Q: The target is an acyltransferase from Paenibacillus, or possibly one domain of it.

Target sequence: MSGKITLGSYIHVAAYSALYGGDQGIFIEDFANISSRVSIYSISDDYSGETMTNPMVPEKYKHVTSEPIRIEKHSLIGSGSIVMPGVTIREGSSFGAFSFIKNDSNEWSINAGIPSKELKKRSMQALVLEQKWLEERGGLE

Starting nanobody sequence: EVQLVESGGGLVQTGDSLRLSCAASGSTSSLDIMAWFRQAPGKQRELVARVDKNGGATYADFAKVRFTISRDTAKQTVYLQMSSLRPEDTAVYYCAVADPYGGYWGQGTQVTVSS

Here is the predicted structure of the unmutated complex.
Amino acid sequence: MSGKITLGSYIHVAAYSALYGGDQGIFIEDFANISSRVSIYSISDDYSGETMTNPMVPEKYKHVTSEPIRIEKHSLIGSGSIVMPGVTIREGSSFGAFSFIKNDSNEWSINAGIPSKELKKRSMQALVLEQKWLEERGGLE
Amino acid sequence: EVQLVESGGGLVQTGDSLRLSCAASGSTSSLDIMAWFRQAPGKQRELVARVDKNGGATYADFAKVRFTISRDTAKQTVYLQMSSLRPEDTAVYYCAVADPYGGYWGQGTQVTVSS
């Protein structure tokens, strides 16, 4: 983990996952689940060939993308997935293993692929189960 | 199996009001969450409003002033009252519901707001 990383409550980040927050940050909200070997890049080099890359090159010859990443409530990121700068993983969206996530997801969506695409809408049942669990613990928090 | 039927969409003018309805059939008596989402052409699907079984409502920022969600538990129906409609409200509006045993989505109803 490096750079700015902000975590909500009831978050899981599994082993061998790498979070590169940079100065723009990675923001993870409640009940998000990040599986193993997930890589989250708020910073990325220029892949177009229009500018140079790598840390040994002076900044005046580079254009590093630096954009915040938001991982909203109840999101699930499958093992081996990659998240690119500026992406918002919207509430309740899930991603199958080895997804390449370079665009915002739809709320309550099931996604997969390289690059990832929505396969179908995801059930909001998790919100019902969350509320039920919180009530059993003696509070609506 | 729960089935959802949205109605009330259509073509209206800027400043008009519309009321969307979504009736749930095939469910037992208690849907814990009922909600409206929308998706405009070329944009991400977004929550409009959500209401729980106790009547507690959550609104997206754009909807807080102009839209009202309500539910009729006896009819298992959720409503979205939309006021002061604008061209940017043009979208397919989807009903979604959930209980402890499942979550379900409607097919959507088109709302088009002309200038």
């Amino acid at each position: 983990m490096s750079g700015k990383i902000t975590l909500g409550s009831y978050i899981h980040v599994a082993a061998y996952s790498a979070l590169y927050g940079g100065d723009q940050g990675i923001f993870i909200e409640d009940f998000a689940n990040i599986s193993s070997r997930v890589s989250i890049y708020s910073i990325s080099d220029d892949y177009s060939g229009e500018t140079m890359t790598n840390p040994m090159v002076p900044e005046k010859y580079k254009h590093v993308t630096s954009e915040p990443i938001r991982i909203e409530k109840h999101s699930l990121i499958g093992s081996g997935s990659i998240v690119m700068p500026g992406v918002t993983i919207r509430e309740g969206s899930s991603f199958g293993a080895f997804s390449f996530i370079k665009n915002d997801s739809n709320e309550w969506s099931i996604n997969a692929g390289i690059p990832s695409k929505e396969l179908k809408k995801r059930s909001m049942q998790a919100l019902v189960l969350e509320q039920k669990w919180l009530e059993e613990r003696g509070g609506l928090e | 199996e729960v089935q959802l039927v949205e109605s009330g969409g259509g073509l209206v003018q800027t400043g008009d009001s519309l009321r969307l309805s979504c009736a749930a059939s095939g469910s037992t008596s208690s849907l814990d969450i009922m909600a409206w989402f929308r998706q405009a052409p070329g944009k991400q699907r977004e929550l409009v409003a959500r209401v729980d079984k106790n009547g507690g409502a959550t609104y997206a920022d754009f909807a807080k002033v102009r839209f009202t969600i309500s539910r009729d538990t006896a009819k298992q129906t959720v409503y979205l009252q939309m006021s002061s409609l604008r061209p940017e409200d043009t979208a397919v509006y989807y009903c979604a519901v959930a209980d402890p045993y499942g979550g379900y989505w409607g097919q959507g109803t088109q709302v088009t707001v002309s200038s």

A: Every structure and outcome here is a computed prediction, and none is an experimental measurement.

Q: Numbering each chain sequentially, the first trial is Tyr101Trp + Gly102Pro in the nanobody's CDR3. Both original residues graze target Gln125, and the glycine also grazes Ser123. What happens?

A: Predicted affinity falls sharply, and no reliable binding pose emerges. Proline may restrict the loop, or tryptophan may be too bulky, but the pair cannot be separated.

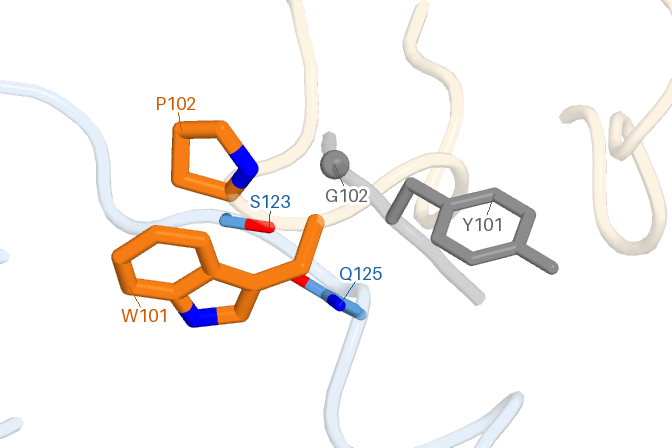
Tyr101Trp + Gly102Pro overlaid on the earlier pose near target Ser123 and Gln125, with old side chains gray, new ones orange and target residues blue. Dashes in these pictures mark polar contacts in a single prediction; the description keeps to bonds found in a majority of the models.

Q: What about Pro100Thr in CDR3? The proline packs against target Val128, and its backbone hydrogen-bonds to Gln125.

A: This is expected to be a stronger binder and becomes the baseline. Threonine keeps the hydrogen bond but gives up the Val128 packing. In the framework, Gln44 gains contact with target Asn106, while Leu47 loses a backbone bond to Glu107. Removing the proline ring may let the loop settle more comfortably.

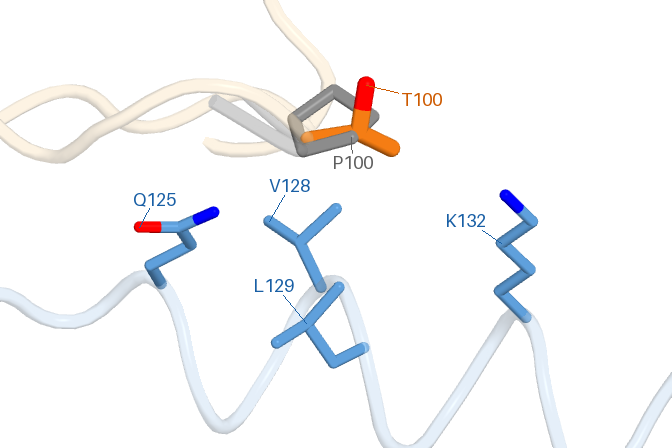
Pro100Thr beside target Gln125, Val128, Leu129 and Lys132.

Q: Next is Asp32Leu + Asp99Met + Tyr101His. Asp32, in CDR1, rests on target Val128. Asp99 and Tyr101 brush Gln125, and Asp99 also brushes Val128.

A: The combination is predicted to be very harmful. Leu32 still meets Val128, His101 still brushes Gln125, and Met99 adds a backbone bond to Gln125. Binder Lys53 gains a salt bridge to target Glu135, while Gln44 leaves Asn106. These contacts do not explain the drop.

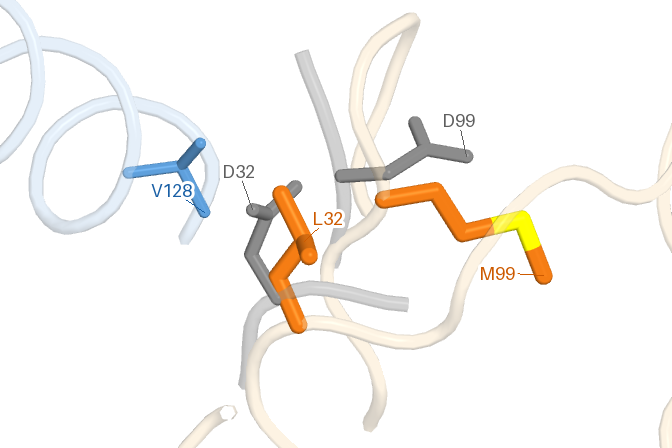
Asp99Met and Asp32Leu near target Val128.

Q: How does Ala98Leu + Asp99Ile fare? In CDR3, Ala98 sits against target Met124, and Asp99 lightly touches Gln125 and Val128.

A: It is expected to be a much weaker binder, with no dependable pose. Hydrophobic side chains might seem suited to methionine and valine, but these may not fit the space.

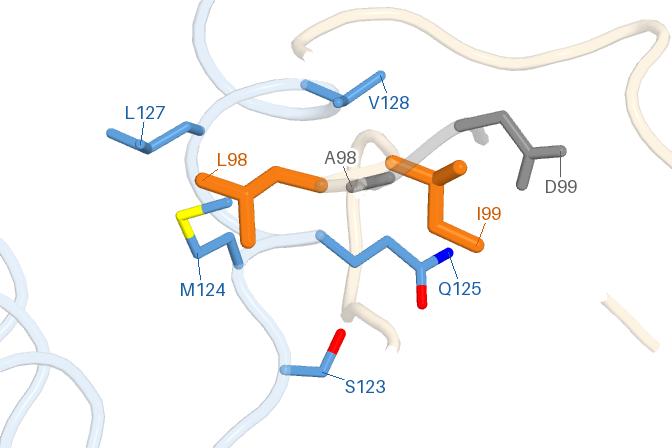
Ala98Leu + Asp99Ile overlaid on the earlier pose, with target Ser123, Met124, Gln125, Leu127 and Val128.

Q: And Ile33Leu + Ala98Ile + Gly103Arg? Ile33 in CDR1 contacts target Met124, Leu127 and Val128, and Ala98 contacts Met124. The backbone of Gly103 in CDR3 hydrogen-bonds to Ser123.

A: Predicted affinity falls steeply, and the placement of the nanobody is uncertain. Enlarging positions 98 and 103 could crowd the interface, though this trial cannot single out a cause.

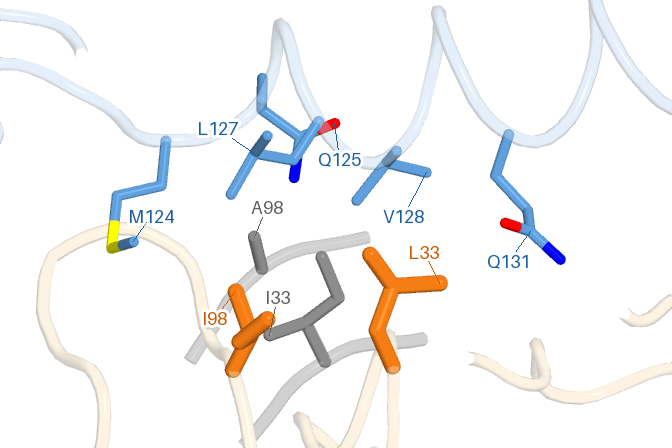
Ile33Leu and Ala98Ile with target Met124, Gln125, Leu127, Val128 and Gln131.

Q: What does Asp32Ile do alone, where the aspartate lies against target Val128?

A: It is predicted to be deleterious. Isoleucine touches the same valine and finds no new partner. This position may be exposed enough to favor a polar residue, which would also fit the earlier trial containing Leu32.

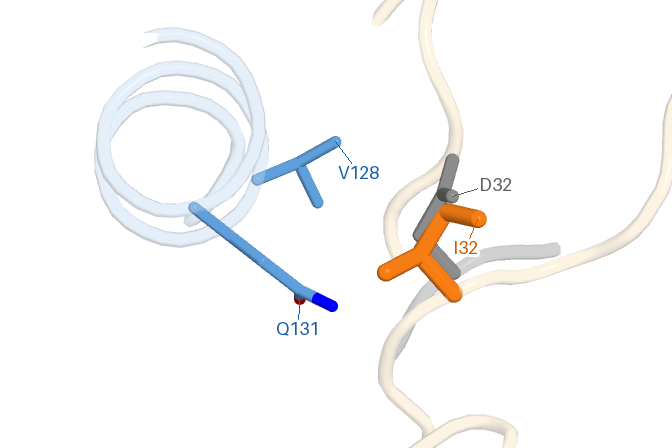
Asp32Ile beside target Val128 and Gln131.

Q: Now take Ser29Asp + Ile33Leu + Asp99Asn. Ser29 in CDR1 has no lasting target contact. Ile33 lies on target Met124, Leu127 and Val128, and Asp99 skims Gln125 and Val128.

A: Predicted affinity rises, and all three substitutions enter the baseline. Each position keeps its previous pattern of contact. Binder Trp105 gains packing with target Met124, while Ala98 loosens from Met124, Arg50 from Leu127 and Gln44 from Asn106. Subtle repacking or the relocated negative charge may help, but no one substitution can take the credit.

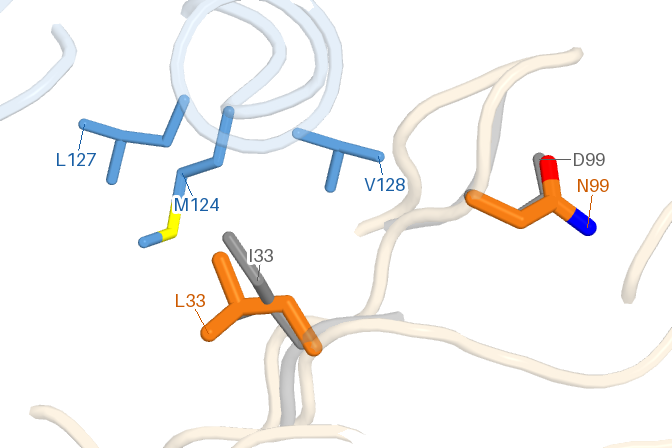
Ile33Leu and Asp99Asn with target Met124, Leu127 and Val128.

Q: What about Gly103Arg by itself, at the backbone bond to target Ser123?

A: It is predicted to be strongly deleterious, leaving no trustworthy pose. Glycine probably allows a close approach or a backbone shape that arginine cannot. This substitution could be enough to explain the earlier result for Ile33Leu + Ala98Ile + Gly103Arg.

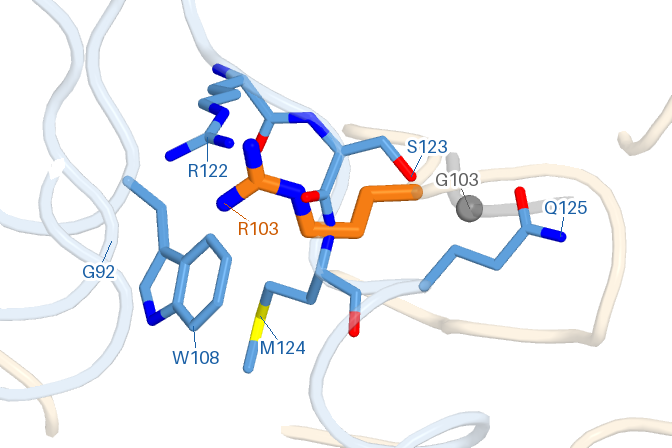
Gly103Arg overlaid on the earlier pose, with target Trp108, Arg122, Ser123, Met124 and Gln125.

Q: Next comes Lys53Asp + Gly102Pro. Lys53 in CDR2 just reaches target Glu135, and Gly102 grazes Ser123 and Gln125.

A: The variant is expected to bind far more weakly and has no well-defined pose. Aspartate could repel Glu135. Proline at 102 is also a suspect, since both trials containing it lose the pose, though neither isolates it.

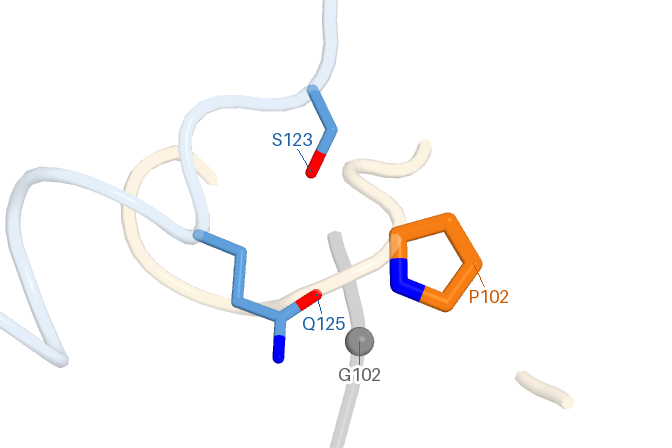
Gly102Pro overlaid on the earlier pose near target Ser123 and Gln125.

Q: And Leu33Met + Gly103Leu? Leu33 covers target Met124, Leu127 and Val128, while Gly103 bonds to Ser123.

A: The pair is predicted to be very harmful, again without a reliable pose. Given the arginine result, replacing Gly103 is the likelier cause, and the effect of methionine is unknown.

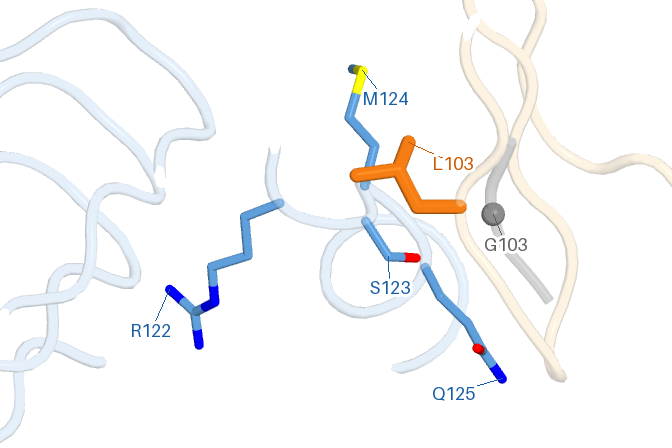
Gly103Leu overlaid on the earlier pose, with target Arg122, Ser123, Met124 and Gln125.

Q: How about Asp32Ile + Ala98Tyr + Gly103Gln? Asp32 contacts target Val128, Ala98 now only brushes Met124, Gln125 and Val128, and Gly103 bonds to Ser123.

A: Predicted affinity falls a long way, and the nanobody shifts position. Ile32 adds contact with target Gln131, Tyr98 presses on Met124 and Val128, and Gln103 loses the Ser123 bond. Binder Leu47 and Arg50 find new packing, but Leu33 leaves target Leu127, and Phe37 leaves Glu107 and Trp108. The added bulk seems to push the binder out of its original fit.

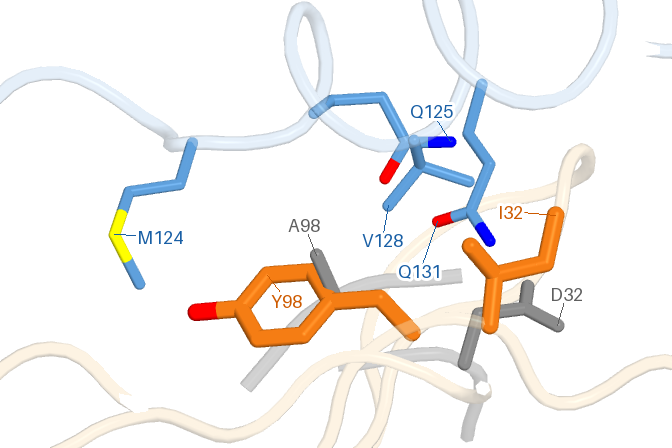
Ala98Tyr and Asp32Ile with target Met124, Gln125, Val128 and Gln131.

Q: What follows from Asp52Met in CDR2 + Val97Ile in CDR3? Neither original residue touches the target consistently.

A: The pair is predicted to be beneficial and becomes the baseline. Met52 packs against target Leu127, Val128 and Gln131, while Ile97 makes no regular contact. Binder Arg50 regains Leu127, though Phe37 loses packing with Trp108, and Gln44 with Asp104. A flexible, nonpolar methionine should suit this helix face better than aspartate, but Ile97 may contribute indirectly.

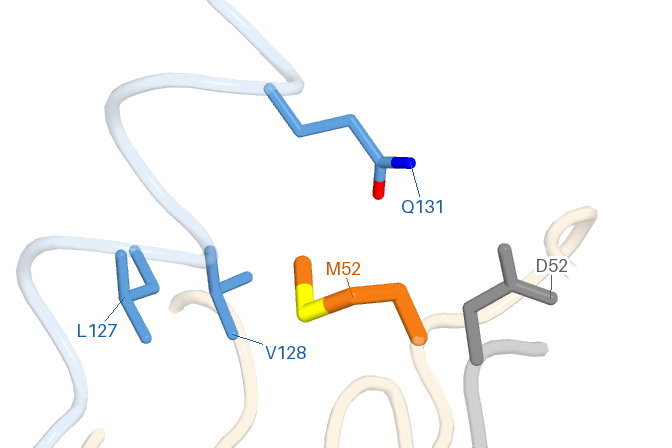
Asp52Met with target Leu127, Val128 and Gln131.

Q: What does Gly103Phe do at the backbone bond to target Ser123?

A: A much weaker binder is expected. The ring lies against target Ser123 and Met124, but the hydrogen bond is gone. The binder framework also gives way: Phe37 leaves target Glu107, Tyr94 leaves Lys121, and Trp105 loses its bond to the Arg122 backbone. The ring probably wedges the surfaces apart.

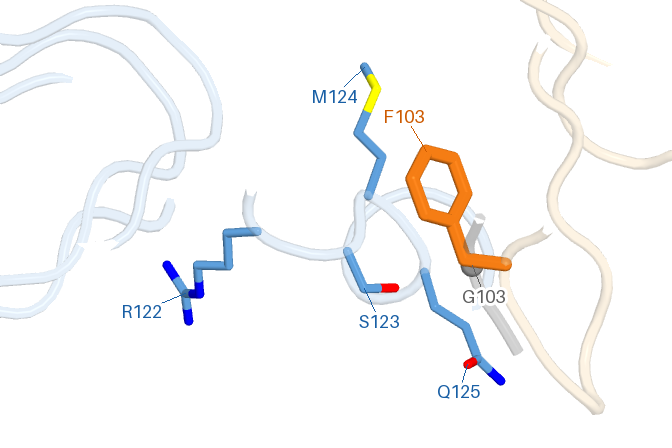
Gly103Phe with target Arg122, Ser123, Met124 and Gln125.

Q: And Gly102Gln + Gly103Tyr? Gly102 skims target Ser123 and Gln125, and Gly103 bonds to Ser123.

A: Predicted affinity falls heavily. Gln102 only grazes Gln125, and Tyr103 trades the hydrogen bond for packing on Ser123 and Gln125. Binder Phe37 regains target Trp108 and Asn99 adds a backbone bond to Gln125, apparently without compensating. This fits a need for glycine at 103.

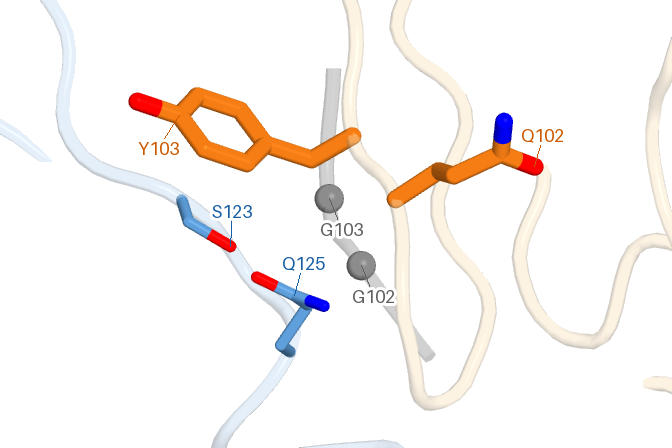
Gly102Gln + Gly103Tyr near target Ser123 and Gln125.

Q: What about Asp32Phe + Ala98Gly? Asp32 rests on target Val128, and Ala98 lightly touches Met124, Gln125 and Val128.

A: These are predicted to be strongly deleterious together. Phe32 stays on Val128, which Gly98 only brushes. Binder Asn54 gains a hydrogen bond to target Glu135 and Asn99 one to Gln125, but Leu33 loses Val128 and Thr100 loses its Gln125 bond. The bulky ring or a floppier CDR3 may disturb the fit against the helix.

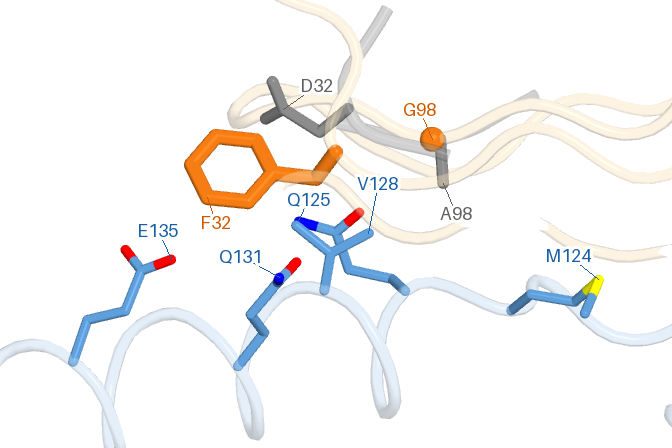
Asp32Phe + Ala98Gly with target Met124, Gln125, Val128, Gln131 and Glu135.

Q: Which design is best overall?

A: The one carrying Ser29Asp + Ile33Leu + Asp52Met + Val97Ile + Asp99Asn + Pro100Thr. It is expected to be a much stronger binder than the starting nanobody, and its interface is modelled with confidence.

Final sequence: EVQLVESGGGLVQTGDSLRLSCAASGSTDSLDLMAWFRQAPGKQRELVARVMKNGGATYADFAKVRFTISRDTAKQTVYLQMSSLRPEDTAVYYCAIANTYGGYWGQGTQVTVSS

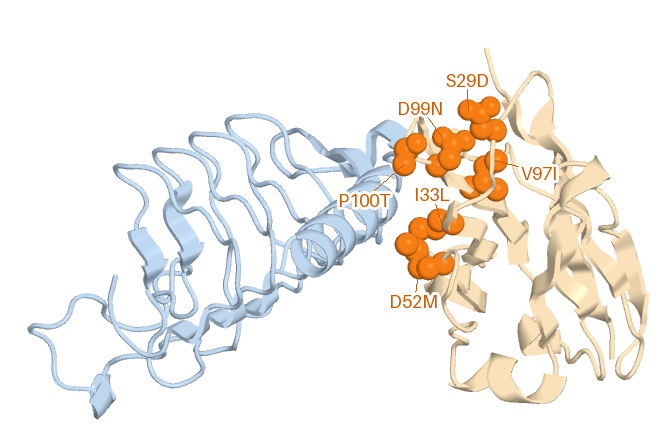
The final complex, with the target pale blue, the binder pale orange and side chains that differ from the start as orange spheres.

Q: What does this target want from a binder?

A: The predictions favor medium-sized nonpolar side chains, here Leu33 and Met52, against the patch formed by target Met124, Leu127 and Val128. They also favor backbone hydrogen bonds from binder Thr100 to target Gln125 and from Gly103 to Ser123.

The framework supplies much of the rest, although no trial varies it. Binder Arg45 forms a salt bridge with target Glu118 and bonds to the backbone of Glu107 and Trp108, while Arg50 in CDR2 pairs with Glu91. The aromatic Phe37, Tyr94 and Trp105 pack around target Glu107, Lys121 and Met124.

Above all, the predictions favor keeping binder Gly103, since every replacement tried comes with a large computed loss. They also favor aspartate over a hydrophobic residue at 32. Keeping Ala98, Tyr101 and Gly102 looks prudent, though these change only in combinations. Avoid bulk that gains local packing at the cost of the loop's backbone bonds.